# Side-chain changes in a minibinder against an actinomycete N-acetyltransferase

The target is an N-acetyltransferase from Actinomycetes.

Target sequence: MVEVRRAVVDDAAELVRLRGLMLRAMGIGEPGVDDWQPVALRSLRDRLAEPDGSLAAFVVDQPAGPGDRPVDPADAPAGPPRLAACVVGVVERRLGTPDNPSGEIGYVFNVSTDPGYRRRGYSRALMAALLGWYRERGIVVVDLVATADGEPLYRSMGFEASALPLMHLTLAADPAGVRS

Starting binder sequence: MKFSDLSKKEQKEYIKELEKSKKSFSKSFYKFFAKKFDDDEDEEDEEENAKLFKEYQEQLNETDALFKKFVEEQNDETFDKFMDVFFDLIAQFN

Computed backbone of the complex, before any changes:
Amino acid sequence: MVEVRRAVVDDAAELVRLRGLMLRAMGIGEPGVDDWQPVALRSLRDRLAEPDGSLAAFVVDQPAGPGDRPVDPADAPAGPPRLAACVVGVVERRLGTPDNPSGEIGYVFNVSTDPGYRRRGYSRALMAALLGWYRERGIVVVDLVATADGEPLYRSMGFEASALPLMHLTLAADPAGVRS
Amino acid sequence: MKFSDLSKKEQKEYIKELEKSKKSFSKSFYKFFAKKFDDDEDEEDEEENAKLFKEYQEQLNETDALFKKFVEEQNDETFDKFMDVFFDLIAQFN
Repeated sequence: MVEVRRAVVDDAAELVRLRGLMLRAMGIGEPGVDDWQPVALRSLRDRLAEPDGSLAAFVVDQPAGPGDRPVDPADAPAGPPRLAACVVGVVERRLGTPDNPSGEIGYVFNVSTDPGYRRRGYSRALMAALLGWYRERGIVVVDLVATADGEPLYRSMGFEASALPLMHLTLAADPAGVRS
Repeated sequence: MKFSDLSKKEQKEYIKELEKSKKSFSKSFYKFFAKKFDDDEDEEDEEENAKLFKEYQEQLNETDALFKKFVEEQNDETFDKFMDVFFDLIAQFN
């Protein structure tokens, strides 16, 4: 049984750490260049602290250590408990429809597992907890963007590919004085 | 969802989809690291990249072994073990 808990503000640093580990493992960013992390940490702390906020994260704590031996408090590791895995989701508000009058839509991102804690089903358990949170909140539509390789895995959780394509436009500064 | 809730036809199709996803991910992984080991770049990162490559390669090998066992047994237990490991590996970026 995986013990999942909702993240609190004090978990923000570990959430940023997990994201940083994942990005470095995929070759994004450079070793020792962490100037993005303080900005990300502040933003995440603010979002986690919002009363009845639109962001939730669910986490799994790393186990206390190998074996079941009692741990003397004097020998305990310094600092906050580390996370083994996480998932983050938000609630977006759009115009309502007959089938979704509030217009609220969940969006899932940042499913991450510390490399040392794989093989334990944490990502699937975390997704179940986040989807449960959406359900408790009355959210009936939940979206995410998946790579083609990930699509069958998310289908196992009940997601279906959207029939409507995502369209993308990058807006550039309009050149002054250009008229047809 | 439970693998055993799928019809036999759906099970066969889903196994094919999972195999395609695993092979595609593996190809992308080896392509990515082949570029990282180019002698013309990233000399200071060479040791770190080799460690990352080894860690991910071990996970891919385990994923392959679990997939083989799942295909041989085709039950919920081996399905869930494979999916747990593969999903932990392939988690998407937003």

All structures and binding outcomes described here are computational predictions, and none has been measured experimentally.

(1) Asp84Lys/Asp88Ile/Ile90Val changes helix 3 of the starting design, the initial reference. Binder Asp84 lies against target Gly121 and forms a salt bridge with Arg124. Binder Asp88 contacts target Arg118 and hydrogen-bonds to the Arg119 backbone and the Ser123 backbone and side chain, while binder Ile90 rests on target Asp149 and Leu153. If these changes are applied, binding is predicted to fall sharply. The variant cannot be placed reliably on the target. Removing acidic groups beside an arginine-rich surface is a likely cause, although no single change is isolated.

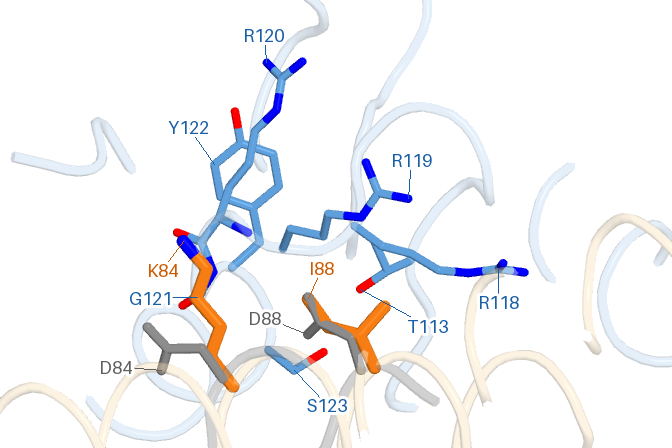
Asp88Ile and Asp84Lys laid onto the reference pose, with old side chains gray, new ones orange and target residues, including Arg118, Arg119, Gly121 and Ser123, blue. Dashes in these pictures mark polar contacts in a single prediction; a bond that most other predictions lack is treated as absent in the text.

(2) Asp84Gln alone replaces the aspartate that meets target Gly121 and Arg124. Predicted binding is worse than that of the reference. No dependable binding mode emerges. Glutamine is polar but neutral, which suggests that the charge pairing with target Arg124 matters.

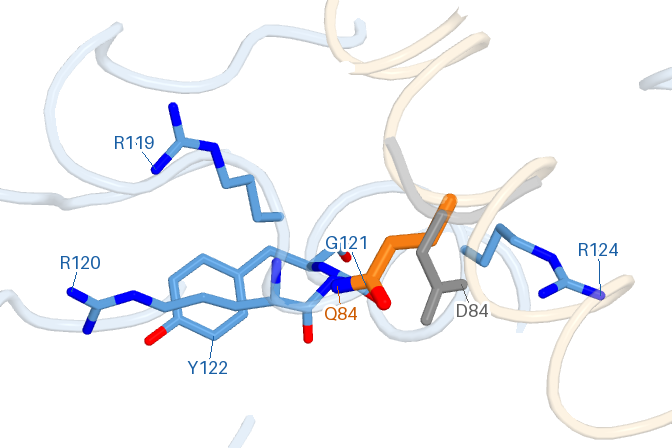
Asp84Gln laid onto the reference pose, near target Arg119, Gly121 and Arg124.

(3) Tyr14Phe/Ser24Met/Phe87Leu spans helices 1 and 3. Binder Tyr14 contacts target Pro152 and hydrogen-bonds to its backbone, and binder Ser24 hydrogen-bonds to target Asp149. Binder Phe87 sits among target Ser123, Arg124, Met127, Leu153, Tyr154 and Met157. The variant shows poorer predicted binding. Its position on the target is uncertain; the loss of hydrogen-bonding hydroxyls, the smaller side chain at position 87, or both may be responsible.

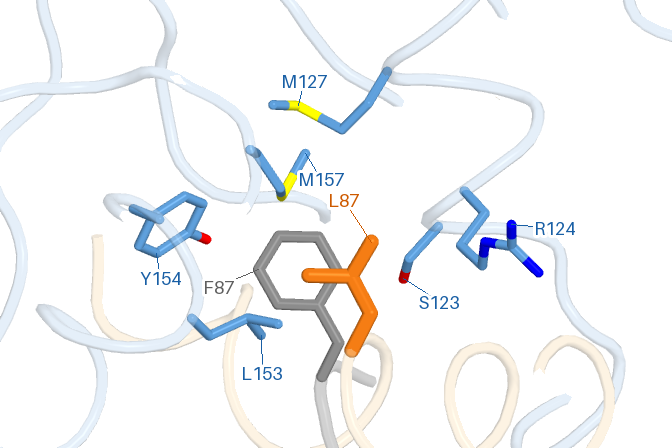
Phe87Leu among target Ser123, Arg124, Met127, Leu153, Tyr154 and Met157.

(4) Met83Gln changes a helix 3 residue lying against target Arg124 and Leu153. The prediction is a better binder, which becomes the reference. Gln83 keeps both contacts and adds a hydrogen bond to target Arg124. Elsewhere, binder Leu18 and Ser21 reach target Leu153 and Pro152, respectively, and binder Glu55 pairs with target Arg118, while binder Glu62 leaves target Arg119. The gain may reflect this wider adjustment as much as the new hydrogen bond.

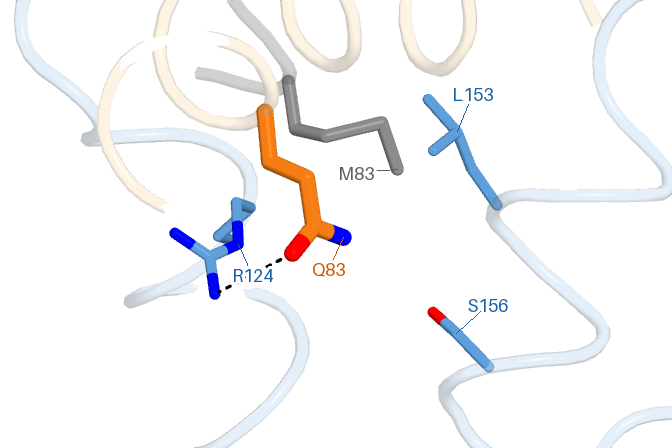
Met83Gln beside target Arg124, Leu153 and Ser156.

(5) Tyr14Leu/Phe25Ile/Gln92Ala alters helix 1 and the C-terminal loop. Binder Tyr14 and Phe25 contact target Pro152 and Asp149, respectively, with hydrogen bonds at both sites. Binder Gln92 touches target Met22 and bonds through its own backbone to target Asn110. With these changes, binding is expected to drop steeply. The model finds no convincing arrangement of the complex. Losing aromatic bulk and the tyrosine hydroxyl could unsettle helix 1, but the individual effects cannot be separated.

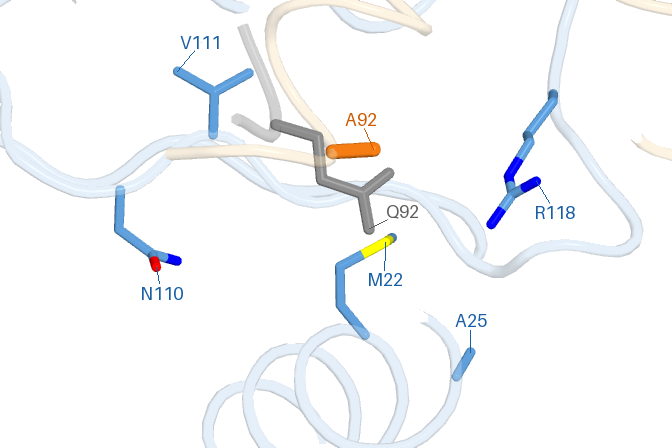
Gln92Ala near target Met22, Ala25, Asn110, Val111 and Arg118.

(6) Val85Thr changes a helix 3 residue that rests against target Arg119. Modelled binding is weaker than that of the reference. Thr85 has no persistent target contact, and binder Asn94 loses touch with target Tyr154. Threonine resembles valine in shape, so its hydroxyl is probably a poorer partner than a methyl group for the arginine's aliphatic stem.

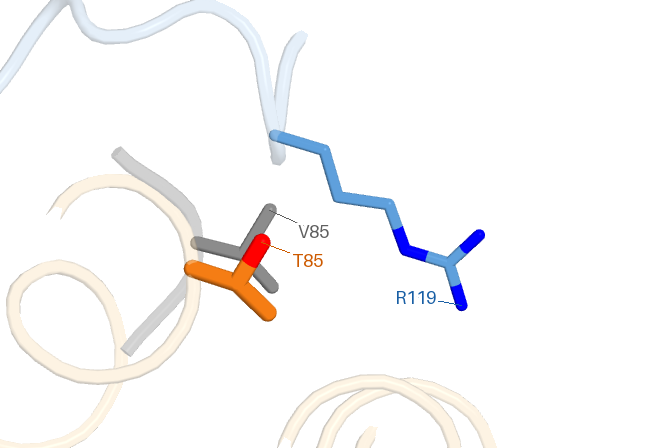
Val85Thr beside target Arg119.

(7) Phe93Gln replaces a C-terminal loop residue that contacts target Met26. This variant shows poorer computed binding. Gln93 occupies a different site, against target Val111 and Tyr154, with a hydrogen bond to Tyr154 and a backbone pairing with target Asn110. Binder Asp88 gains bonds to the backbone of target Arg120 and Gly121, but binder Leu52, Glu55 and Ile90 lose target Ala25, Arg118 and Tyr154, respectively. These losses, or the cost of placing an amide in nonpolar surroundings, may outweigh the new hydrogen bonds.

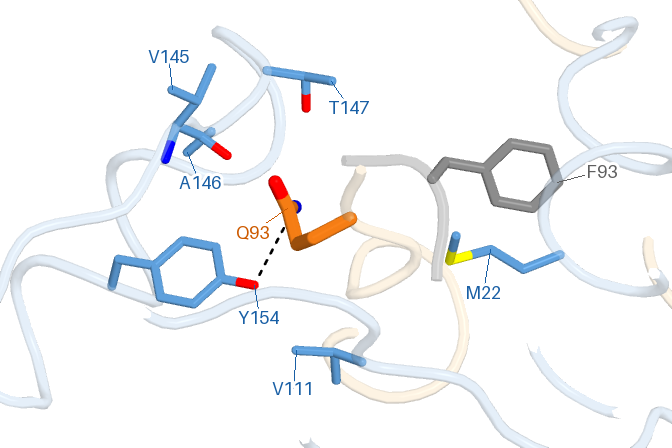
Phe93Gln, with the old binder laid onto the new pose, near target Met22, Val111, Ala146 and Tyr154.

(8) Ile90Val shortens a helix 3 side chain that now touches target Asp149, Gly150 and Tyr154. The predicted result is a worse binder. Val90 contacts target Gly150 and Leu153. Binder Leu18 loses target Leu153, and binder Ala91 and Gln92 lose their backbone hydrogen bonds to target Val111 and Asn110. The extra reach of isoleucine may help position the loop that follows it.

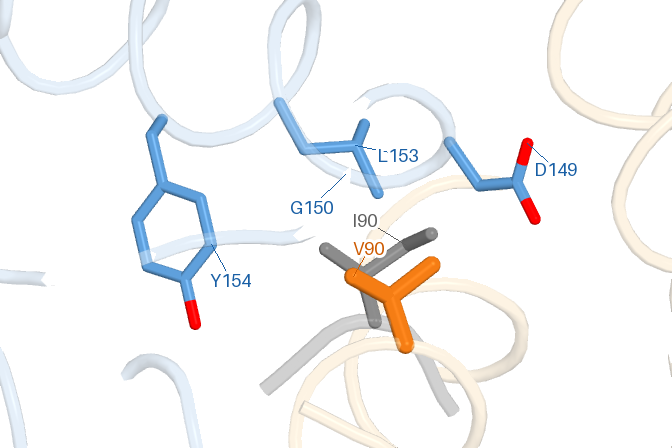
Ile90Val among target Asp149, Gly150, Leu153 and Tyr154.

(9) Phe32His/Asp80Glu/Phe86Gly affects helices 1 and 3. Binder Phe32 contacts target Met26, binder Asp80 makes a salt bridge and a backbone hydrogen bond with target Arg124, and binder Phe86 lies on target Leu153. If these changes are made, binding is predicted to decline greatly. The complex is too uncertain for contacts to be assigned. Glycine removes a nonpolar contact and tends to destabilize helices, making it a plausible contributor, though the other changes may share the effect.

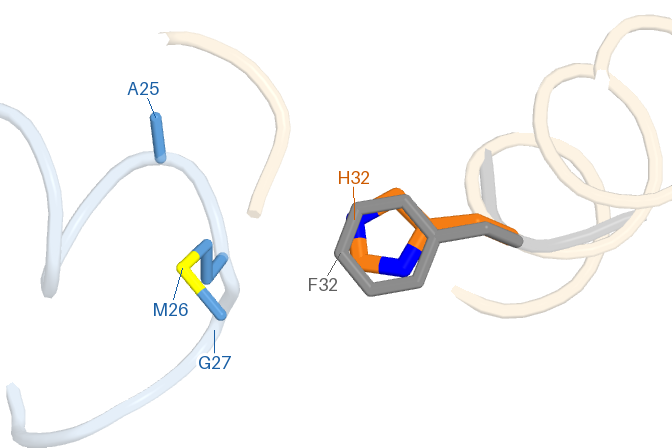
Phe32His laid onto the reference pose, near target Ala25, Met26 and Gly27.

(10) Glu55Asn/Gln59Asp/Phe93Leu alters helix 2 and the C-terminal loop. Binder Glu55 forms a salt bridge with target Arg118, while binder Gln59 and Phe93 touch target Arg119 and Met26, respectively. Predicted binding is better than that of the reference, and all three changes are carried forward. Asn55 contacts target Pro115, and Asp59 forms salt bridges with target Arg118 and Arg119. Leu93 enters a pocket of target Val108, Phe109, Val111, Leu144, Ala146 and Tyr154, pairing its backbone with those of target Asn110 and Val111. Binder Asp88 gains bonds to the backbone of target Arg120 and Gly121, and binder Glu62 regains target Arg119, although helix 1 gives up some packing. Both charge matching and nonpolar burial plausibly help, but neither is tested alone.

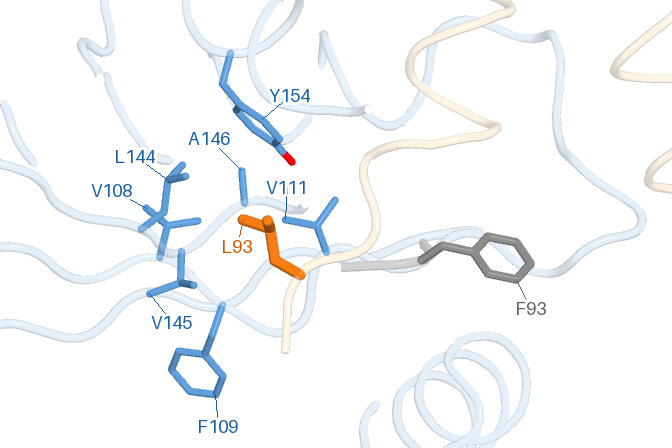
Phe93Leu, with the old binder laid onto the new pose, among target Val108, Phe109, Val111, Leu144, Ala146 and Tyr154.

(11) Ser28Asn/Asp39Glu/Gln83Met changes two helix 1 residues with no lasting target contact and restores methionine where Gln83 now hydrogen-bonds to target Arg124 and Ser156. The variant shows better predicted binding and becomes the reference. Asn28 only grazes target Asp149, Glu39 remains unengaged, and Met83 lies against target Arg124 and Leu153; binder Ile90 loses target Gly150. These contacts do not clearly explain the gain. Since the opposite change is favored in variant 4, either the preference at position 83 depends on context or the helix 1 changes supply the benefit.

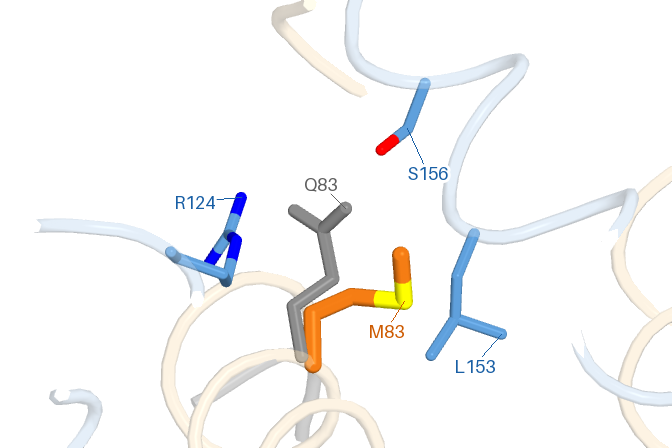
Gln83Met beside target Arg124, Leu153 and Ser156.

(12) Phe87Leu, now on its own, replaces the helix 3 ring surrounded by target Ser123, Arg124, Leu153, Tyr154 and Met157. The computed outcome is a worse binder. Leu87 keeps the same neighbors and binder Ala91 gains target Val111, but binder Ile90 loses target Leu153, and binder Leu93 loses target Val108 and Phe109. Leucine probably fills the site less completely, shifting the residues downstream.

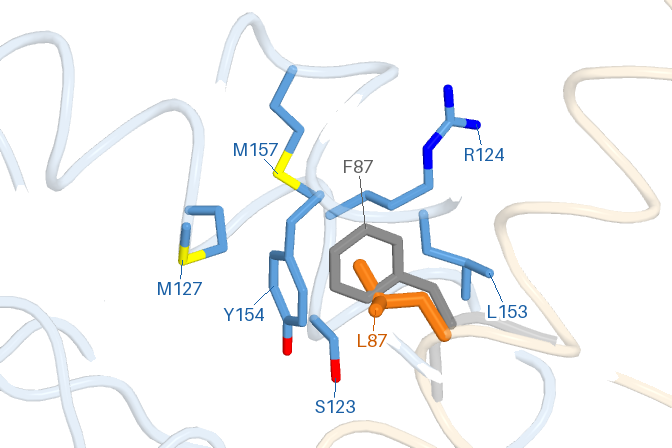
Phe87Leu with target Ser123, Arg124, Met127, Leu153, Tyr154 and Met157.

(13) Asp84Glu lengthens the helix 3 acid that touches target Gly121 and pairs with Arg124. If this change is applied, binding is expected to go down. Glu84 retains target Gly121 but loses the salt bridge, and binder Leu93 loses target Val108 and Ala146. Together with variant 2, this suggests that the position needs both the charge and the short reach of aspartate.

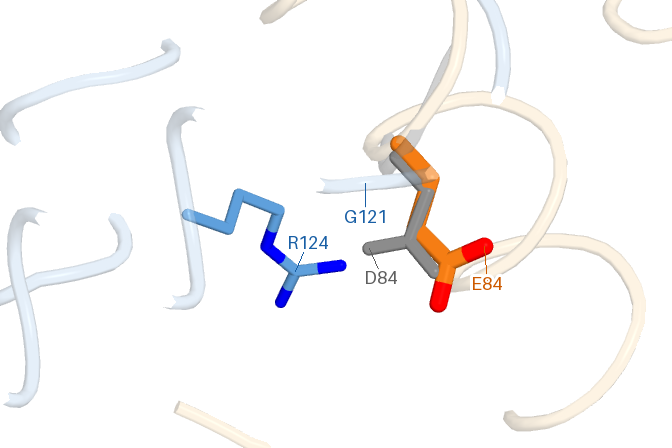
Asp84Glu beside target Gly121 and Arg124.

(14) Phe32Leu/Glu58Leu/Ala91Thr alters helix 1, helix 2 and the C-terminal loop. Binder Phe32 touches target Gly27, and binder Glu58 forms a salt bridge with target Arg119. Binder Ala91 contacts target Tyr154 and bonds to it through its own backbone. Predicted binding falls below that of the reference. Leu32 contacts target Met26 and Gly27, Leu58 finds no stable partner, and Thr91 meets target Val111 and hydrogen-bonds to Ser123. Binder Leu93 and Asn94 lose hydrogen bonds to target Val111 and Arg19, respectively. The missing salt bridge and the disturbed loop are both possible causes.

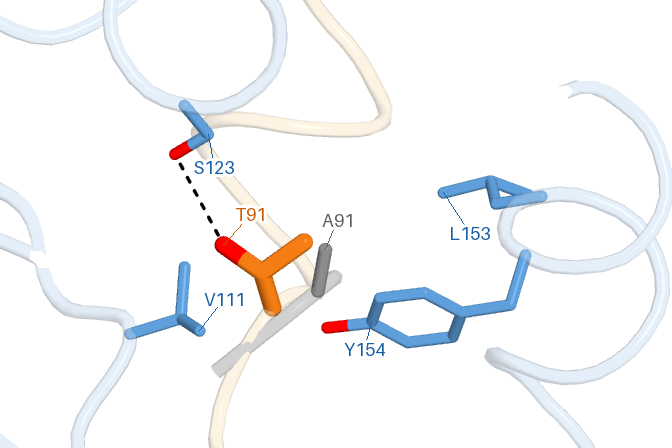
Ala91Thr among target Val111, Ser123, Leu153 and Tyr154.

(15) Phe86Trp enlarges the helix 3 ring that lies on target Leu153. The variant shows poorer modelled binding. Trp86 makes only marginal contact with that leucine, and binder Ile90 loses contact with it. The bulkier indole apparently fits this surface less closely than a phenyl ring.

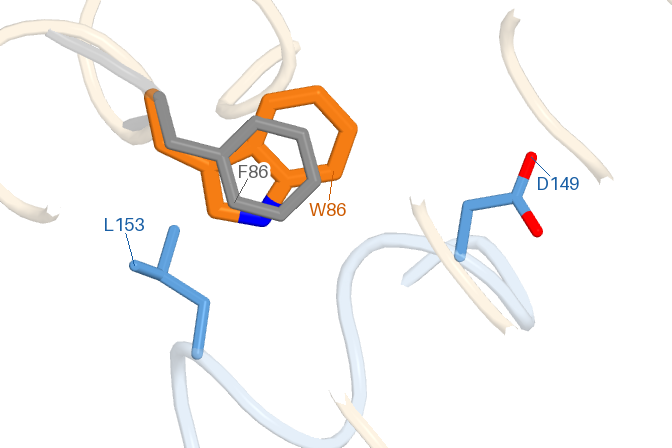
Phe86Trp near target Asp149 and Leu153.

(16) Asn49Met changes a helix 2 residue that just brushes target Arg24. The prediction is essentially no change in binding, and the reference is retained. Met49 touches the arginine just as lightly, while binder Asp45 gains a contact with target Pro31. The position is probably too peripheral for this change to matter.

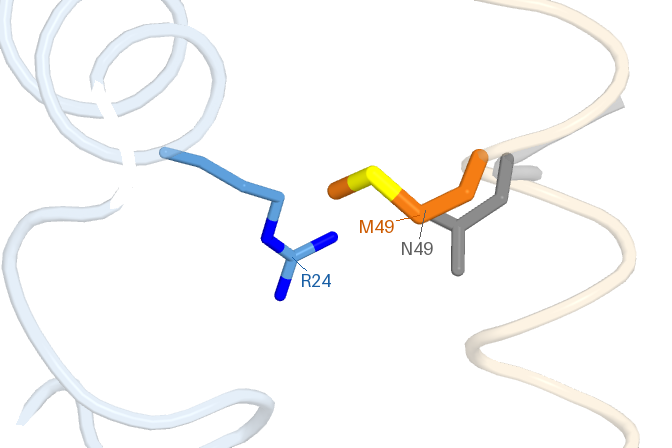
Asn49Met beside target Arg24.

The best design overall is variant 11, with far better predicted binding than the starting design and a confidently modelled interface. It carries Ser28Asn/Asp39Glu/Glu55Asn/Gln59Asp/Phe93Leu, position 83 having returned to methionine.

Final binder sequence: MKFSDLSKKEQKEYIKELEKSKKSFSKNFYKFFAKKFDEDEDEEDEEENAKLFKNYQEDLNETDALFKKFVEEQNDETFDKFMDVFFDLIAQLN

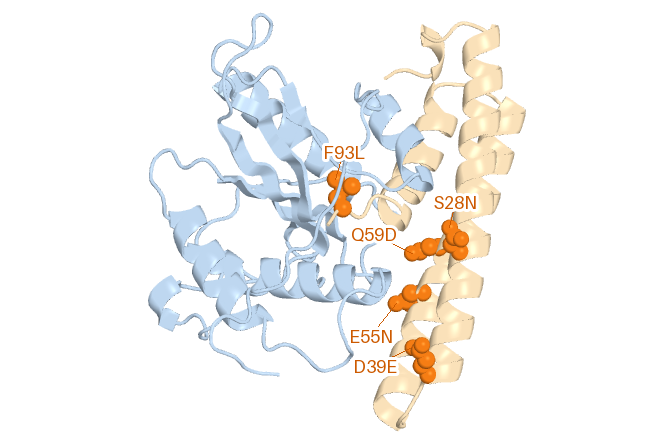
The final complex, with the target pale blue, the binder pale orange and side chains that differ from the start shown as orange spheres.

The predictions favor a binder that meets the target's arginine-rich stretch, Arg118 to Arg124, with well-placed acids. The clearest case is binder Asp84, opposite target Arg124, where neither glutamine nor glutamate substitutes. Binder Asp80 pairs with the same arginine, binder Asp88 bonds to the target backbone from Arg119 to Ser123, and binder Glu58 and Asp59 face the target's Arg118–Arg119 loop, although these four positions are changed only in combinations.

The predictions also favor closely fitted nonpolar side chains on helix 3: binder Phe86, Phe87 and Ile90 around target Leu153 and Tyr154, and binder Val85 against target Arg119. Binder position 83 accommodates methionine or glutamine. At binder position 93, leucine appears to suit the pocket around target Val111 and Leu144, with its backbone paired to the target strand. Helix 1 adds hydrogen bonds from binder Tyr14 to target Pro152 and from binder Ser21 and Ser24 to target Asp149, whose separate value is untested. The predictions argue against removing the interface acids, lengthening Asp84, shrinking Phe87 or Ile90, enlarging Phe86, and placing polar side chains at binder positions 85 or 93.